# Tuning a minibinder against a Legionellales Fis-like protein

The starting design was a 91-residue helical minibinder that rested mainly its second and third helices against a putative Fis-like DNA-binding protein from Legionellales. All structures and binding effects here are a structure prediction model's plausible guesses, and none was measured.

Target sequence: MTTIGNEAGDTTSSLAASVTQSVQKYFTELKGTDPVDLYQFVLEEIETPLFRAVMEHCKYNQSRAAIMLGISRGTLRTKLRRYFDDKYVGTRD

Starting binder: MSERERLIERLMEVAGISRERAERLVDRALEAARRGGSSGKAEFESAAAQIAIILRRQTGNESVEPPAPFPSSPEEAARALMRLVEEAASQ

Backbone model:
Amino acid sequence: MTTIGNEAGDTTSSLAASVTQSVQKYFTELKGTDPVDLYQFVLEEIETPLFRAVMEHCKYNQSRAAIMLGISRGTLRTKLRRYFDDKYVGTRD
Amino acid sequence: MSERERLIERLMEVAGISRERAERLVDRALEAARRGGSSGKAEFESAAAQIAIILRRQTGNESVEPPAPFPSSPEEAARALMRLVEEAASQ
Repeated sequence: MTTIGNEAGDTTSSLAASVTQSVQKYFTELKGTDPVDLYQFVLEEIETPLFRAVMEHCKYNQSRAAIMLGISRGTLRTKLRRYFDDKYVGTRD
Repeated sequence: MSERERLIERLMEVAGISRERAERLVDRALEAARRGGSSGKAEFESAAAQIAIILRRQTGNESVEPPAPFPSSPEEAARALMRLVEEAASQ
């Protein structure tokens, strides 16, 4: 779970800084080897907490969550399955 | 149950990730080991680093390190990744 954290933002953007730091740590871990599939890895690391937070906010209402996220219900359902398996299967519409 | 299936299930349990994510990470690493060569090495190291990052975040075990030697076969890769997952689970 990534904290949005620093509300001040002026010395560091909390979200942008967290993404930058995570990517820089990943480059360090690879010790000069170029990453493969970096875009998808970072996307999944960000989307998982995002969708978890929105689903909790929406009381597990997938139609409401899709509207808030600005994506189709079909796309949301695909991503929820991808990140959470069956956790949200059968949740209210 | 194959070594692959055991690894996927254990990774799901320890890392707290979905089956789809675990399958993708594991299968990418195993196929990289099957392919071999410099491109296989780079792909394996990338997938193993991603697994290590996820494991550290989920378990808090900062001593987790990706496998150092590039495995010479998918079987060796599966065993190396299983050791990684079990190290993460141990405290």

Binder helix 2 and the loop before it met a charged surface that included target Asp37, Glu44, Glu45 and Arg82. Helix 3 lay across a greasier patch formed by target Tyr26, Leu30, Val36 and Phe41. Every swap below was made in the binder, starting from the parent sequence, meaning the best design at that point.

## Round 1: Arg19 to Asp, Glu20 to Arg

Arg19 hydrogen-bonded through its backbone to target Asp85, while Glu20 formed a salt bridge with target Arg82. With both charges reversed, binding dropped, per the model.

Asp19 kept the backbone bond, but Arg20 only leaned on target Arg81. Losing the salt bridge was the likely cost, though the swaps were not tested separately.

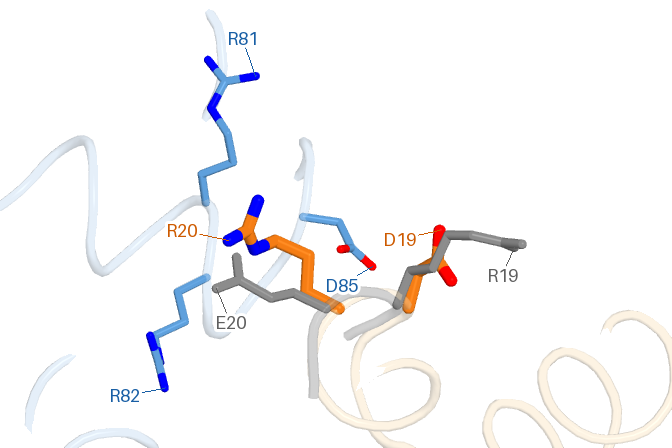
Arg19 to Asp and Glu20 to Arg near target Arg81, Arg82 and Asp85, with old side chains gray, new ones orange and target residues blue. Only one of the repeated predictions is pictured each time, with dashes for its possible hydrogen bonds; the discussion ignores those that don't recur across predictions.

## Round 2: Arg21 to Gln, Arg24 to Pro, Arg57 to Gln

Between them, these arginines paired with target Glu44 and Glu45, and Arg21 also touched target Tyr83. With the swaps applied, the interaction was predicted to weaken sharply.

The model could no longer place the binder reliably. Stripping positive charge from opposite an acidic patch probably hurt, and proline may also have disrupted helix 2.

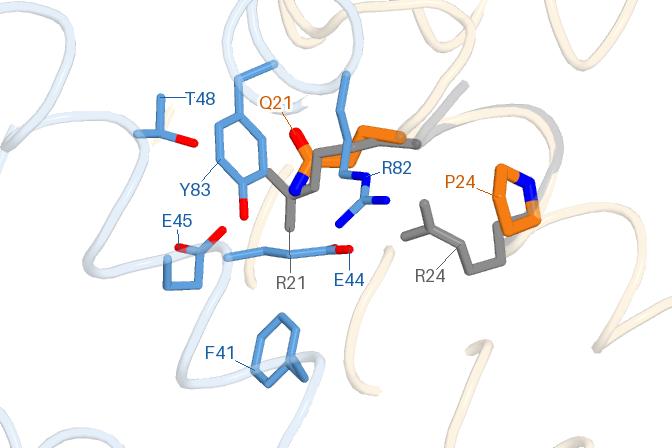
Arg21 to Gln and Arg24 to Pro, overlaid on the parent's pose near target Glu44, Glu45 and Tyr83.

## Round 3: Glu20 to Leu, Ala42 to Leu, Arg57 to Tyr

Glu20 and Arg57 bridged to target Arg82 and Glu45 respectively, and Ala42 grazed target Thr33 and Val36. Binding of this variant was expected to decrease relative to the parent sequence.

Leu20 lay against target Arg81 and Arg82, and Leu42 against target Val36, while Tyr57 found no lasting partner. The added packing apparently did not repay the lost salt bridges.

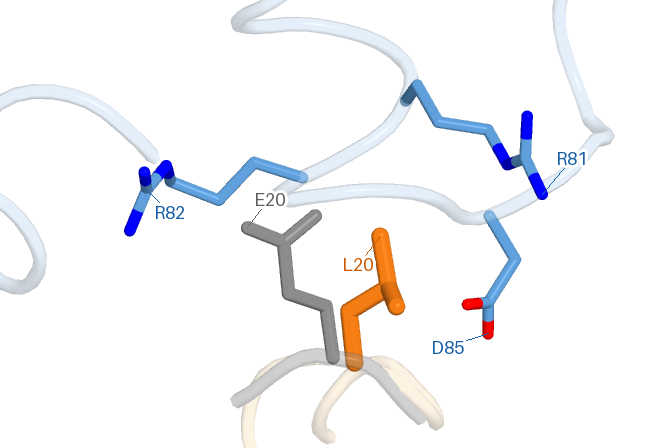
Glu20 to Leu beside target Arg81, Arg82 and Asp85.

## Round 4: Arg21 to Tyr

Arg21 reached both Glu44 and Glu45 on the target and rested on its Tyr83. Predicted affinity with tyrosine was far lower than for the parent sequence.

No convincing bound arrangement emerged. This lone swap marked Arg21 as a likely anchor, whose charge pairing a neutral ring could not replace.

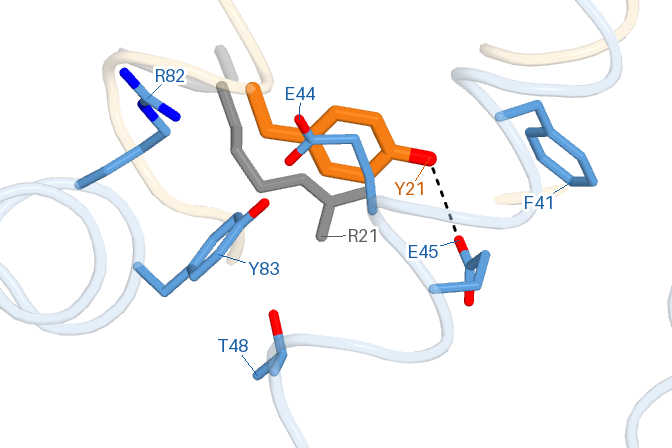
Arg21 to Tyr among target Glu44, Glu45 and Tyr83.

## Round 5: Glu45 to Lys

The binder's own Glu45 hydrogen-bonded to target Thr33. Set against the parent sequence, the lysine variant was modelled to bind about the same, and it was not kept.

Lys45 retained that bond, added one to the backbone of target Leu30 and packed against both residues. The extra contacts brought no evident benefit, and the sign of the charge seemed unimportant here.

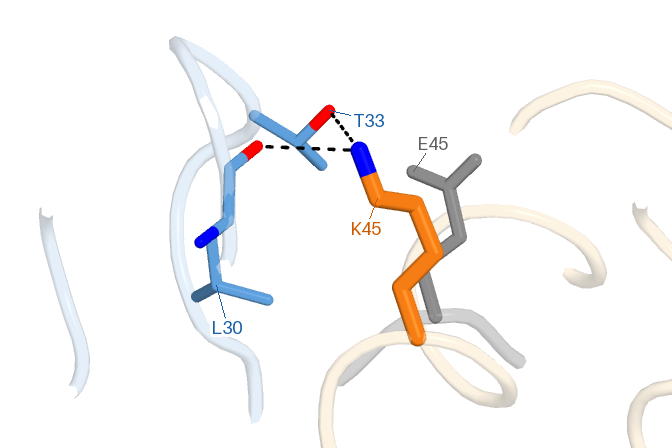
Glu45 to Lys beside target Leu30 and Thr33.

## Round 6: Gln50 to Thr

Gln50 hydrogen-bonded to target Tyr26 and lay against both it and target Phe41. Compared with the parent sequence, the binder carrying threonine showed a loss of computed affinity.

Thr50 kept the hydrogen bond and the Phe41 contact but stopped packing against Tyr26. Binder Ser46 and Ile54 lost packing too, suggesting that the shorter, branched side chain changed how helix 3 sat.

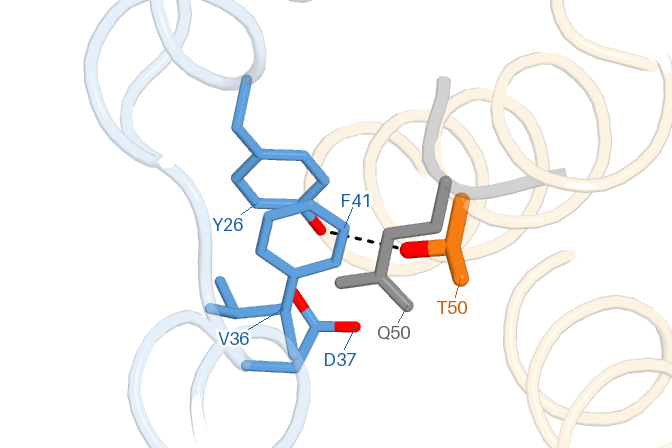
Gln50 to Thr near target Tyr26, Val36 and Phe41.

## Round 7: Ala49 to Glu

Ala49 sat against target Tyr26, Glu29 and Leu30. When glutamate was tried, binding held steady in the model, and the parent sequence stayed.

Glu49 touched the same residues but brought its negative charge close to target Glu29. Any gain from a longer side chain may have been cancelled by repulsion.

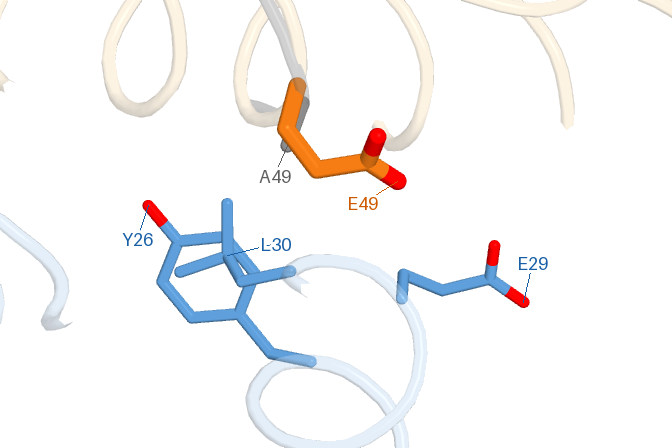
Ala49 to Glu against target Tyr26, Glu29 and Leu30.

## Round 8: Glu45 to Thr, Ala49 to Leu

Binder Glu45 still bonded to target Thr33, and Ala49 faced target Tyr26, Glu29 and Leu30. With both swaps applied, binding was predicted to strengthen, and this became the parent sequence.

Leu49 kept alanine's neighbors, Thr45 only brushed target Leu30, and binder Ser46 lost its backbone bond to target Tyr26. Leucine plausibly filled the patch more fully without glutamate's charge, although neither swap was tested alone.

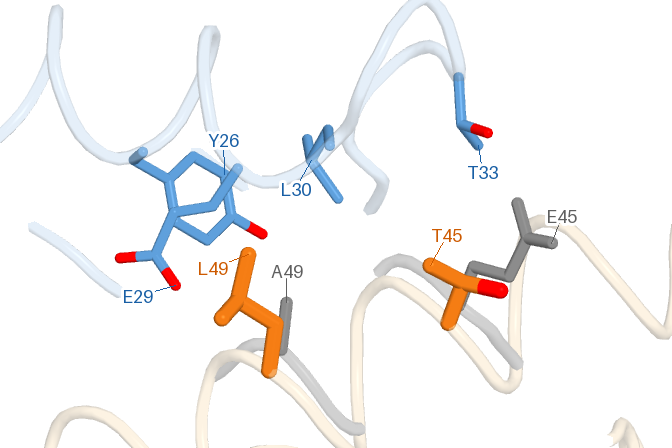
Ala49 to Leu and Glu45 to Thr with target Tyr26, Glu29, Leu30 and Thr33.

## Round 9: Thr45 to Leu, Pro66 to Ile, Glu86 to Asp

Thr45 skimmed target Leu30, while Pro66 and Glu86 had no consistent target contact in this parent. Binding of the variant was expected to increase, and all three swaps were carried forward.

Leu45 settled against target Thr33, Ile66 just reached target Glu29, and Asp86 stayed out of contact. The packing by Leu45 was the most visible explanation, but the others may have contributed.

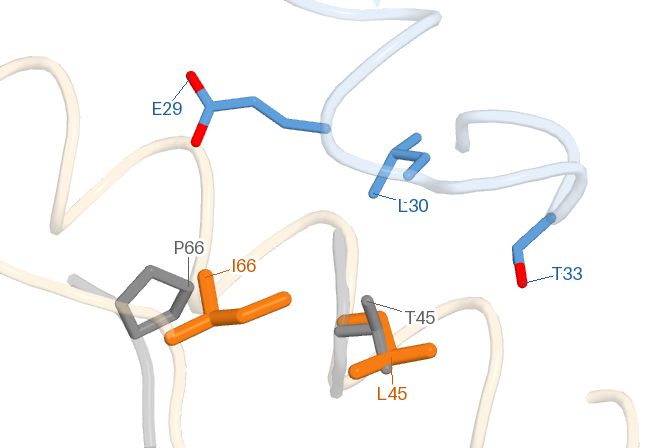
Thr45 to Leu and Pro66 to Ile near target Glu29, Leu30 and Thr33.

## Round 10: Ser18 to Lys, Gln50 to Met, Glu62 to Ser

Ser18 bonded to the backbone of target Arg82 and touched target Tyr83. Gln50 by now bonded to the target's Val36 backbone as well as its Tyr26, and Glu62 grazed target Lys25. Predicted affinity came out far below that of the parent sequence.

Met50 kept only the packing against target Phe41. Lys18 bonded to the backbone of target Arg81 instead, and binder Arg19 and Glu20 lost their contacts. Disrupting polar links on both helices probably explained the fall.

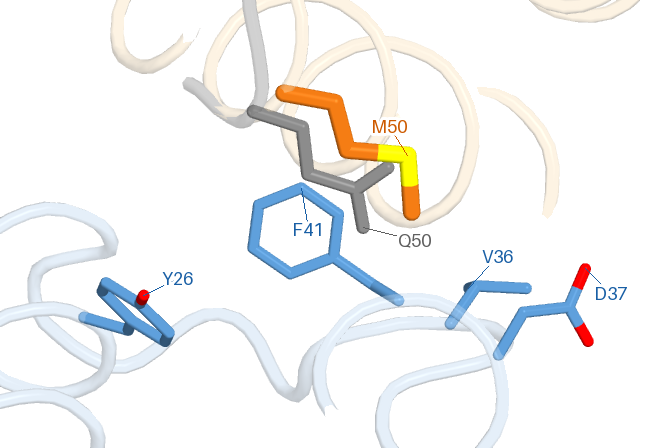
Gln50 to Met near target Tyr26, Val36 and Phe41.

## Round 11: Ser18 to Glu, Glu20 to Trp, Arg56 to Asn

Ser18 and Glu20 held target Arg82 by its backbone and side chain, and Arg56 paired with target Glu29. Against the parent sequence, this variant was modelled to bind much more weakly.

Its placement was too uncertain to read contacts from. Removing salt bridges and crowding the serine's site were both plausible causes.

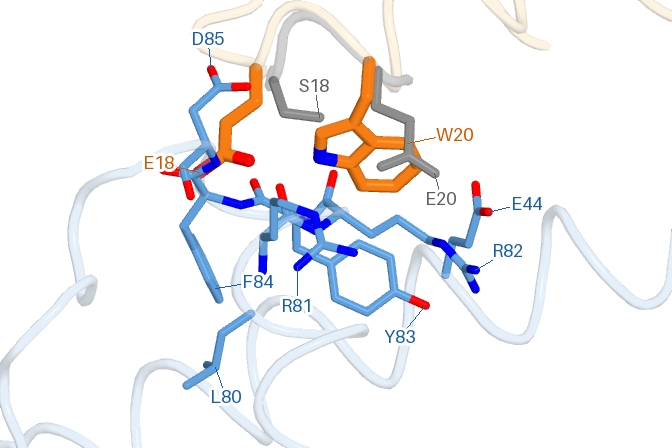
Ser18 to Glu and Glu20 to Trp, overlaid on the parent's pose near target Arg81, Arg82 and Tyr83.

## Round 12: Ile53 to Lys, Ile54 to Lys

Both isoleucines covered target Phe41, and Ile53 also met target Tyr26. Compared with the parent sequence, the binder carrying the lysines showed a large loss of predicted affinity.

Lys53 still touched Phe41 and bridged to target Glu45, while Lys54 bridged to target Glu44. However, binder Ser18 and Arg19 lost their original contacts. The new salt bridges seemingly could not replace hydrophobic cover over the aromatic rings.

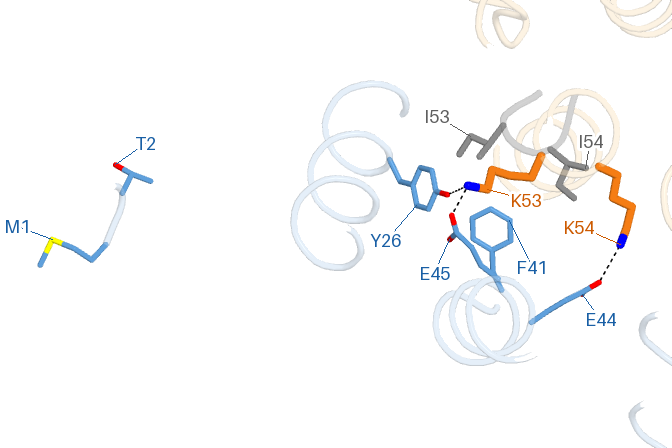
Ile53 to Lys and Ile54 to Lys around target Tyr26, Phe41, Glu44 and Glu45.

## Round 13: Arg21 to Ile, Arg28 to Val, Leu49 to Val

Arg21 paired with target Glu44 and Glu45, Arg28 with target Asp37, and Leu49 covered the patch around target Tyr26. With these swaps, binding dropped steeply, per the model.

No dependable pose remained. Given round 4, losing Arg21 may have been enough, so little could be concluded about either valine.

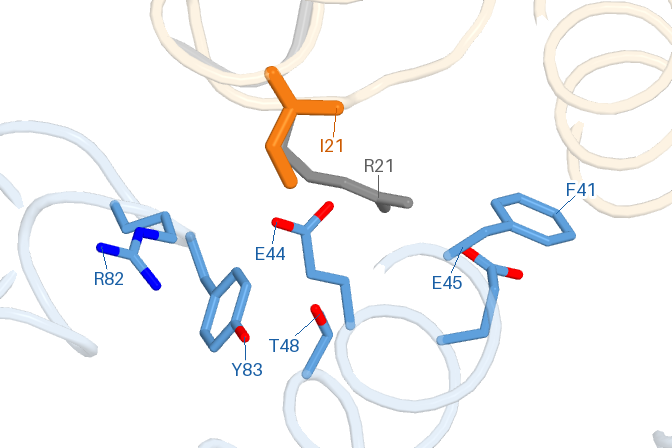
Arg21 to Ile, overlaid on the parent's pose near target Glu44, Glu45 and Tyr83.

## Round 14: Glu20 to Lys, Ile54 to Lys

Glu20 paired with target Arg82, and Ile54 rested on target Phe41. With lysine at both positions, the interaction was predicted to weaken greatly.

Lys20 made no stable contact, Lys54 traded Phe41 for a salt bridge to target Glu45, and binder Gln50 lost its bond to the target backbone. Repulsion from Arg82 and lost hydrophobic packing probably both counted.

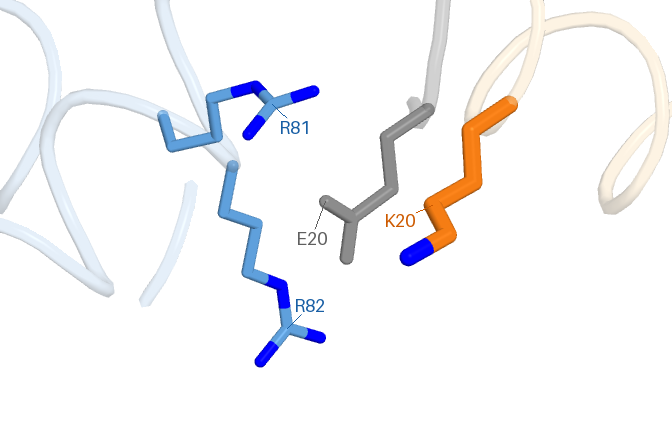
Glu20 to Lys beside target Arg81 and Arg82.

## Round 15: Ala42 to Trp, Ser46 to Met, Arg57 to Tyr

Ala42 skimmed the target loop from Thr33 to Val36, Ser46 bonded to that loop's backbone, and Arg57 paired with target Glu45. Binding was expected to decrease severely relative to the parent sequence.

The model found no trustworthy docking. The bulkier side chains may have crowded the loop, compounding the loss of Arg57's charge.

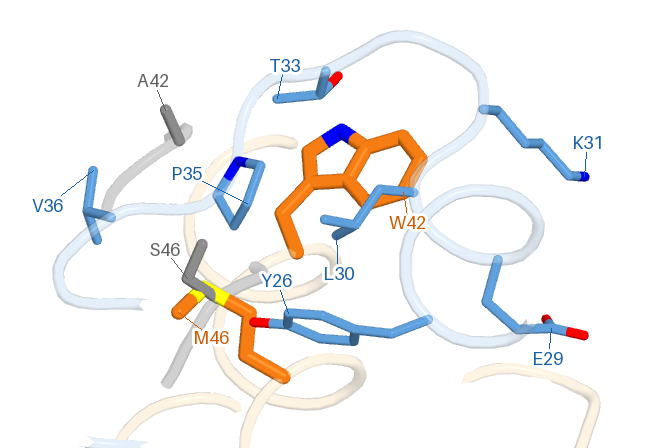
Ala42 to Trp and Ser46 to Met near target Leu30, Thr33, Pro35 and Val36.

## Round 16: Arg28 to Ile, Ile53 to Gln

Arg28 engaged the target's Asp37 and Val36 backbone, while Ile53 lay on target Tyr26 and Phe41. The variant's computed affinity was lower than that of the parent sequence.

Ile28 fell out of contact, whereas Gln53 still touched both rings. Losing the arginine's bonds was a likely cause, though a polar amide may also have suited the rings less well.

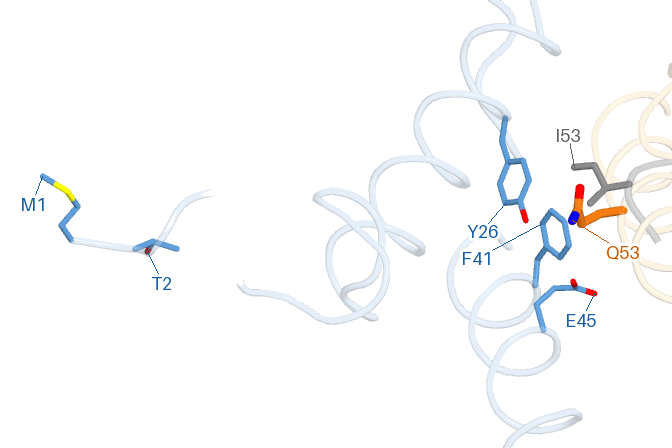
Ile53 to Gln near target Tyr26, Phe41 and Glu45.

## Round 17: Ser46 to Asn

Ser46 touched target Val36 and hydrogen-bonded to its backbone. Against the parent sequence, the asparagine variant was predicted to bind tighter, and it was adopted.

Asn46 bonded to the target's Tyr26 and its Asp34 and Val36 backbone, and nestled against its Leu30, Pro35 and Val36. Binder Arg28 gave up its own bond to Val36. The amide, which both donates and accepts hydrogen bonds, apparently reached partners that serine's short side chain could not.

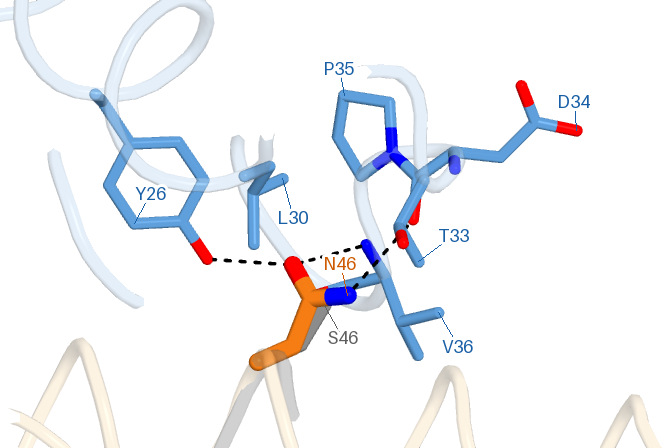
Ser46 to Asn among target Tyr26, Leu30, Asp34, Pro35 and Val36.

## Round 18: Asn46 to Ser, Ile54 to Leu

Asn46 linked target Tyr26 and the neighboring loop, and Ile54 sat on target Phe41. Compared with the parent sequence, this binder showed a large loss of modelled affinity.

Ser46 contacted only target Val36, and Leu54 left Phe41 to graze target Glu45. Undoing round 17 presumably explained part of the drop, and its size suggested that isoleucine's shape mattered too.

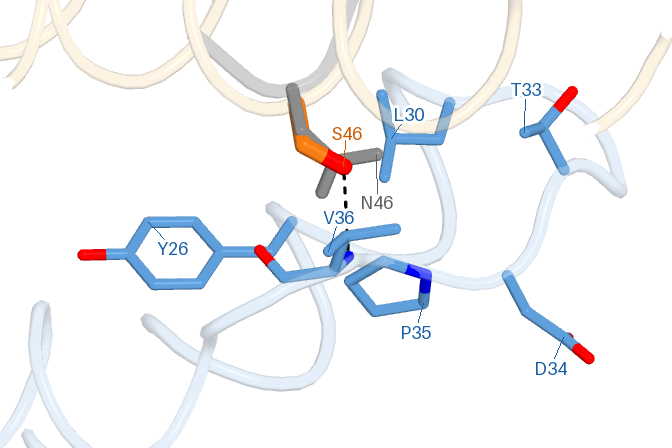
Asn46 to Ser beside target Tyr26, Asp34, Pro35 and Val36.

## Round 19: Leu49 to Trp, Arg57 to His

Leu49 covered target Tyr26, Glu29 and Leu30, and Arg57 bridged to target Glu45. When this pair was tried, binding fell heavily, according to the model.

Trp49 kept the same neighbors and binder Leu45 gained contact with target Leu30, but His57 scarcely reached the glutamate. The missing salt bridge was the clearest suspect, though tryptophan may also have been too large.

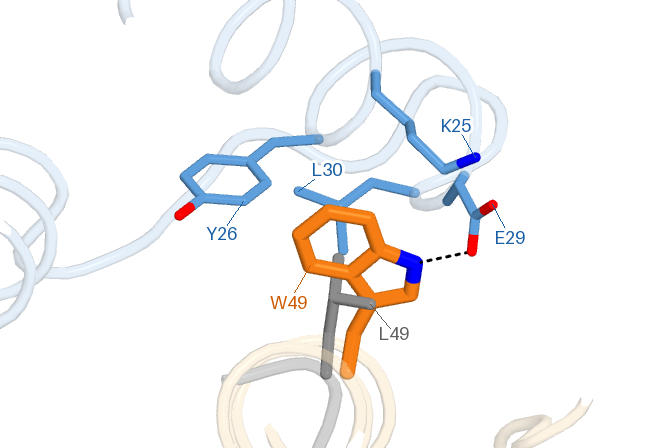
Leu49 to Trp against target Lys25, Tyr26, Glu29 and Leu30.

## The resulting design and what the target wants

The best design came from round 17. It carried Glu45 to Leu, Ser46 to Asn, Ala49 to Leu, Pro66 to Ile and Glu86 to Asp. It was predicted to bind far better than the start, with a confidently modelled interface.

Final binder: MSERERLIERLMEVAGISRERAERLVDRALEAARRGGSSGKAEFLNAALQIAIILRRQTGNESVEIPAPFPSSPEEAARALMRLVDEAASQ

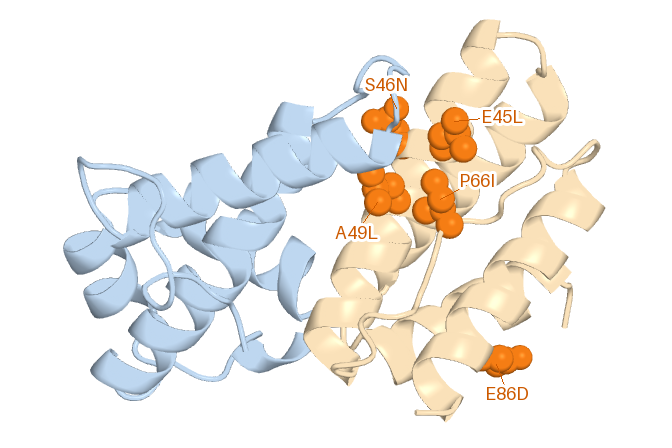
The final complex, with the target pale blue, the binder pale orange and side chains that differ from the start as orange spheres.

On the charged surface, the predictions favored keeping complementary partners: binder Arg21, Arg24 and Arg57 opposite target Glu44 and Glu45, Arg28 opposite target Asp37, and Glu20 with the small Ser18 at target Arg82. The case for Arg21 was the clearest, since the others changed only in combination.

Along helix 3, they favored amides at binder positions 46 and 50 to hydrogen-bond with target Tyr26 and the loop backbone. Around those amides, they favored leucines at 45 and 49, and isoleucines at 53 and 54 over target Phe41.

The predictions argued against trading salt bridges for packing, putting positive charge at binder position 20, or placing lysines over the aromatic patch. More tentatively, they disfavored proline in helix 2 and very bulky side chains against the target loop.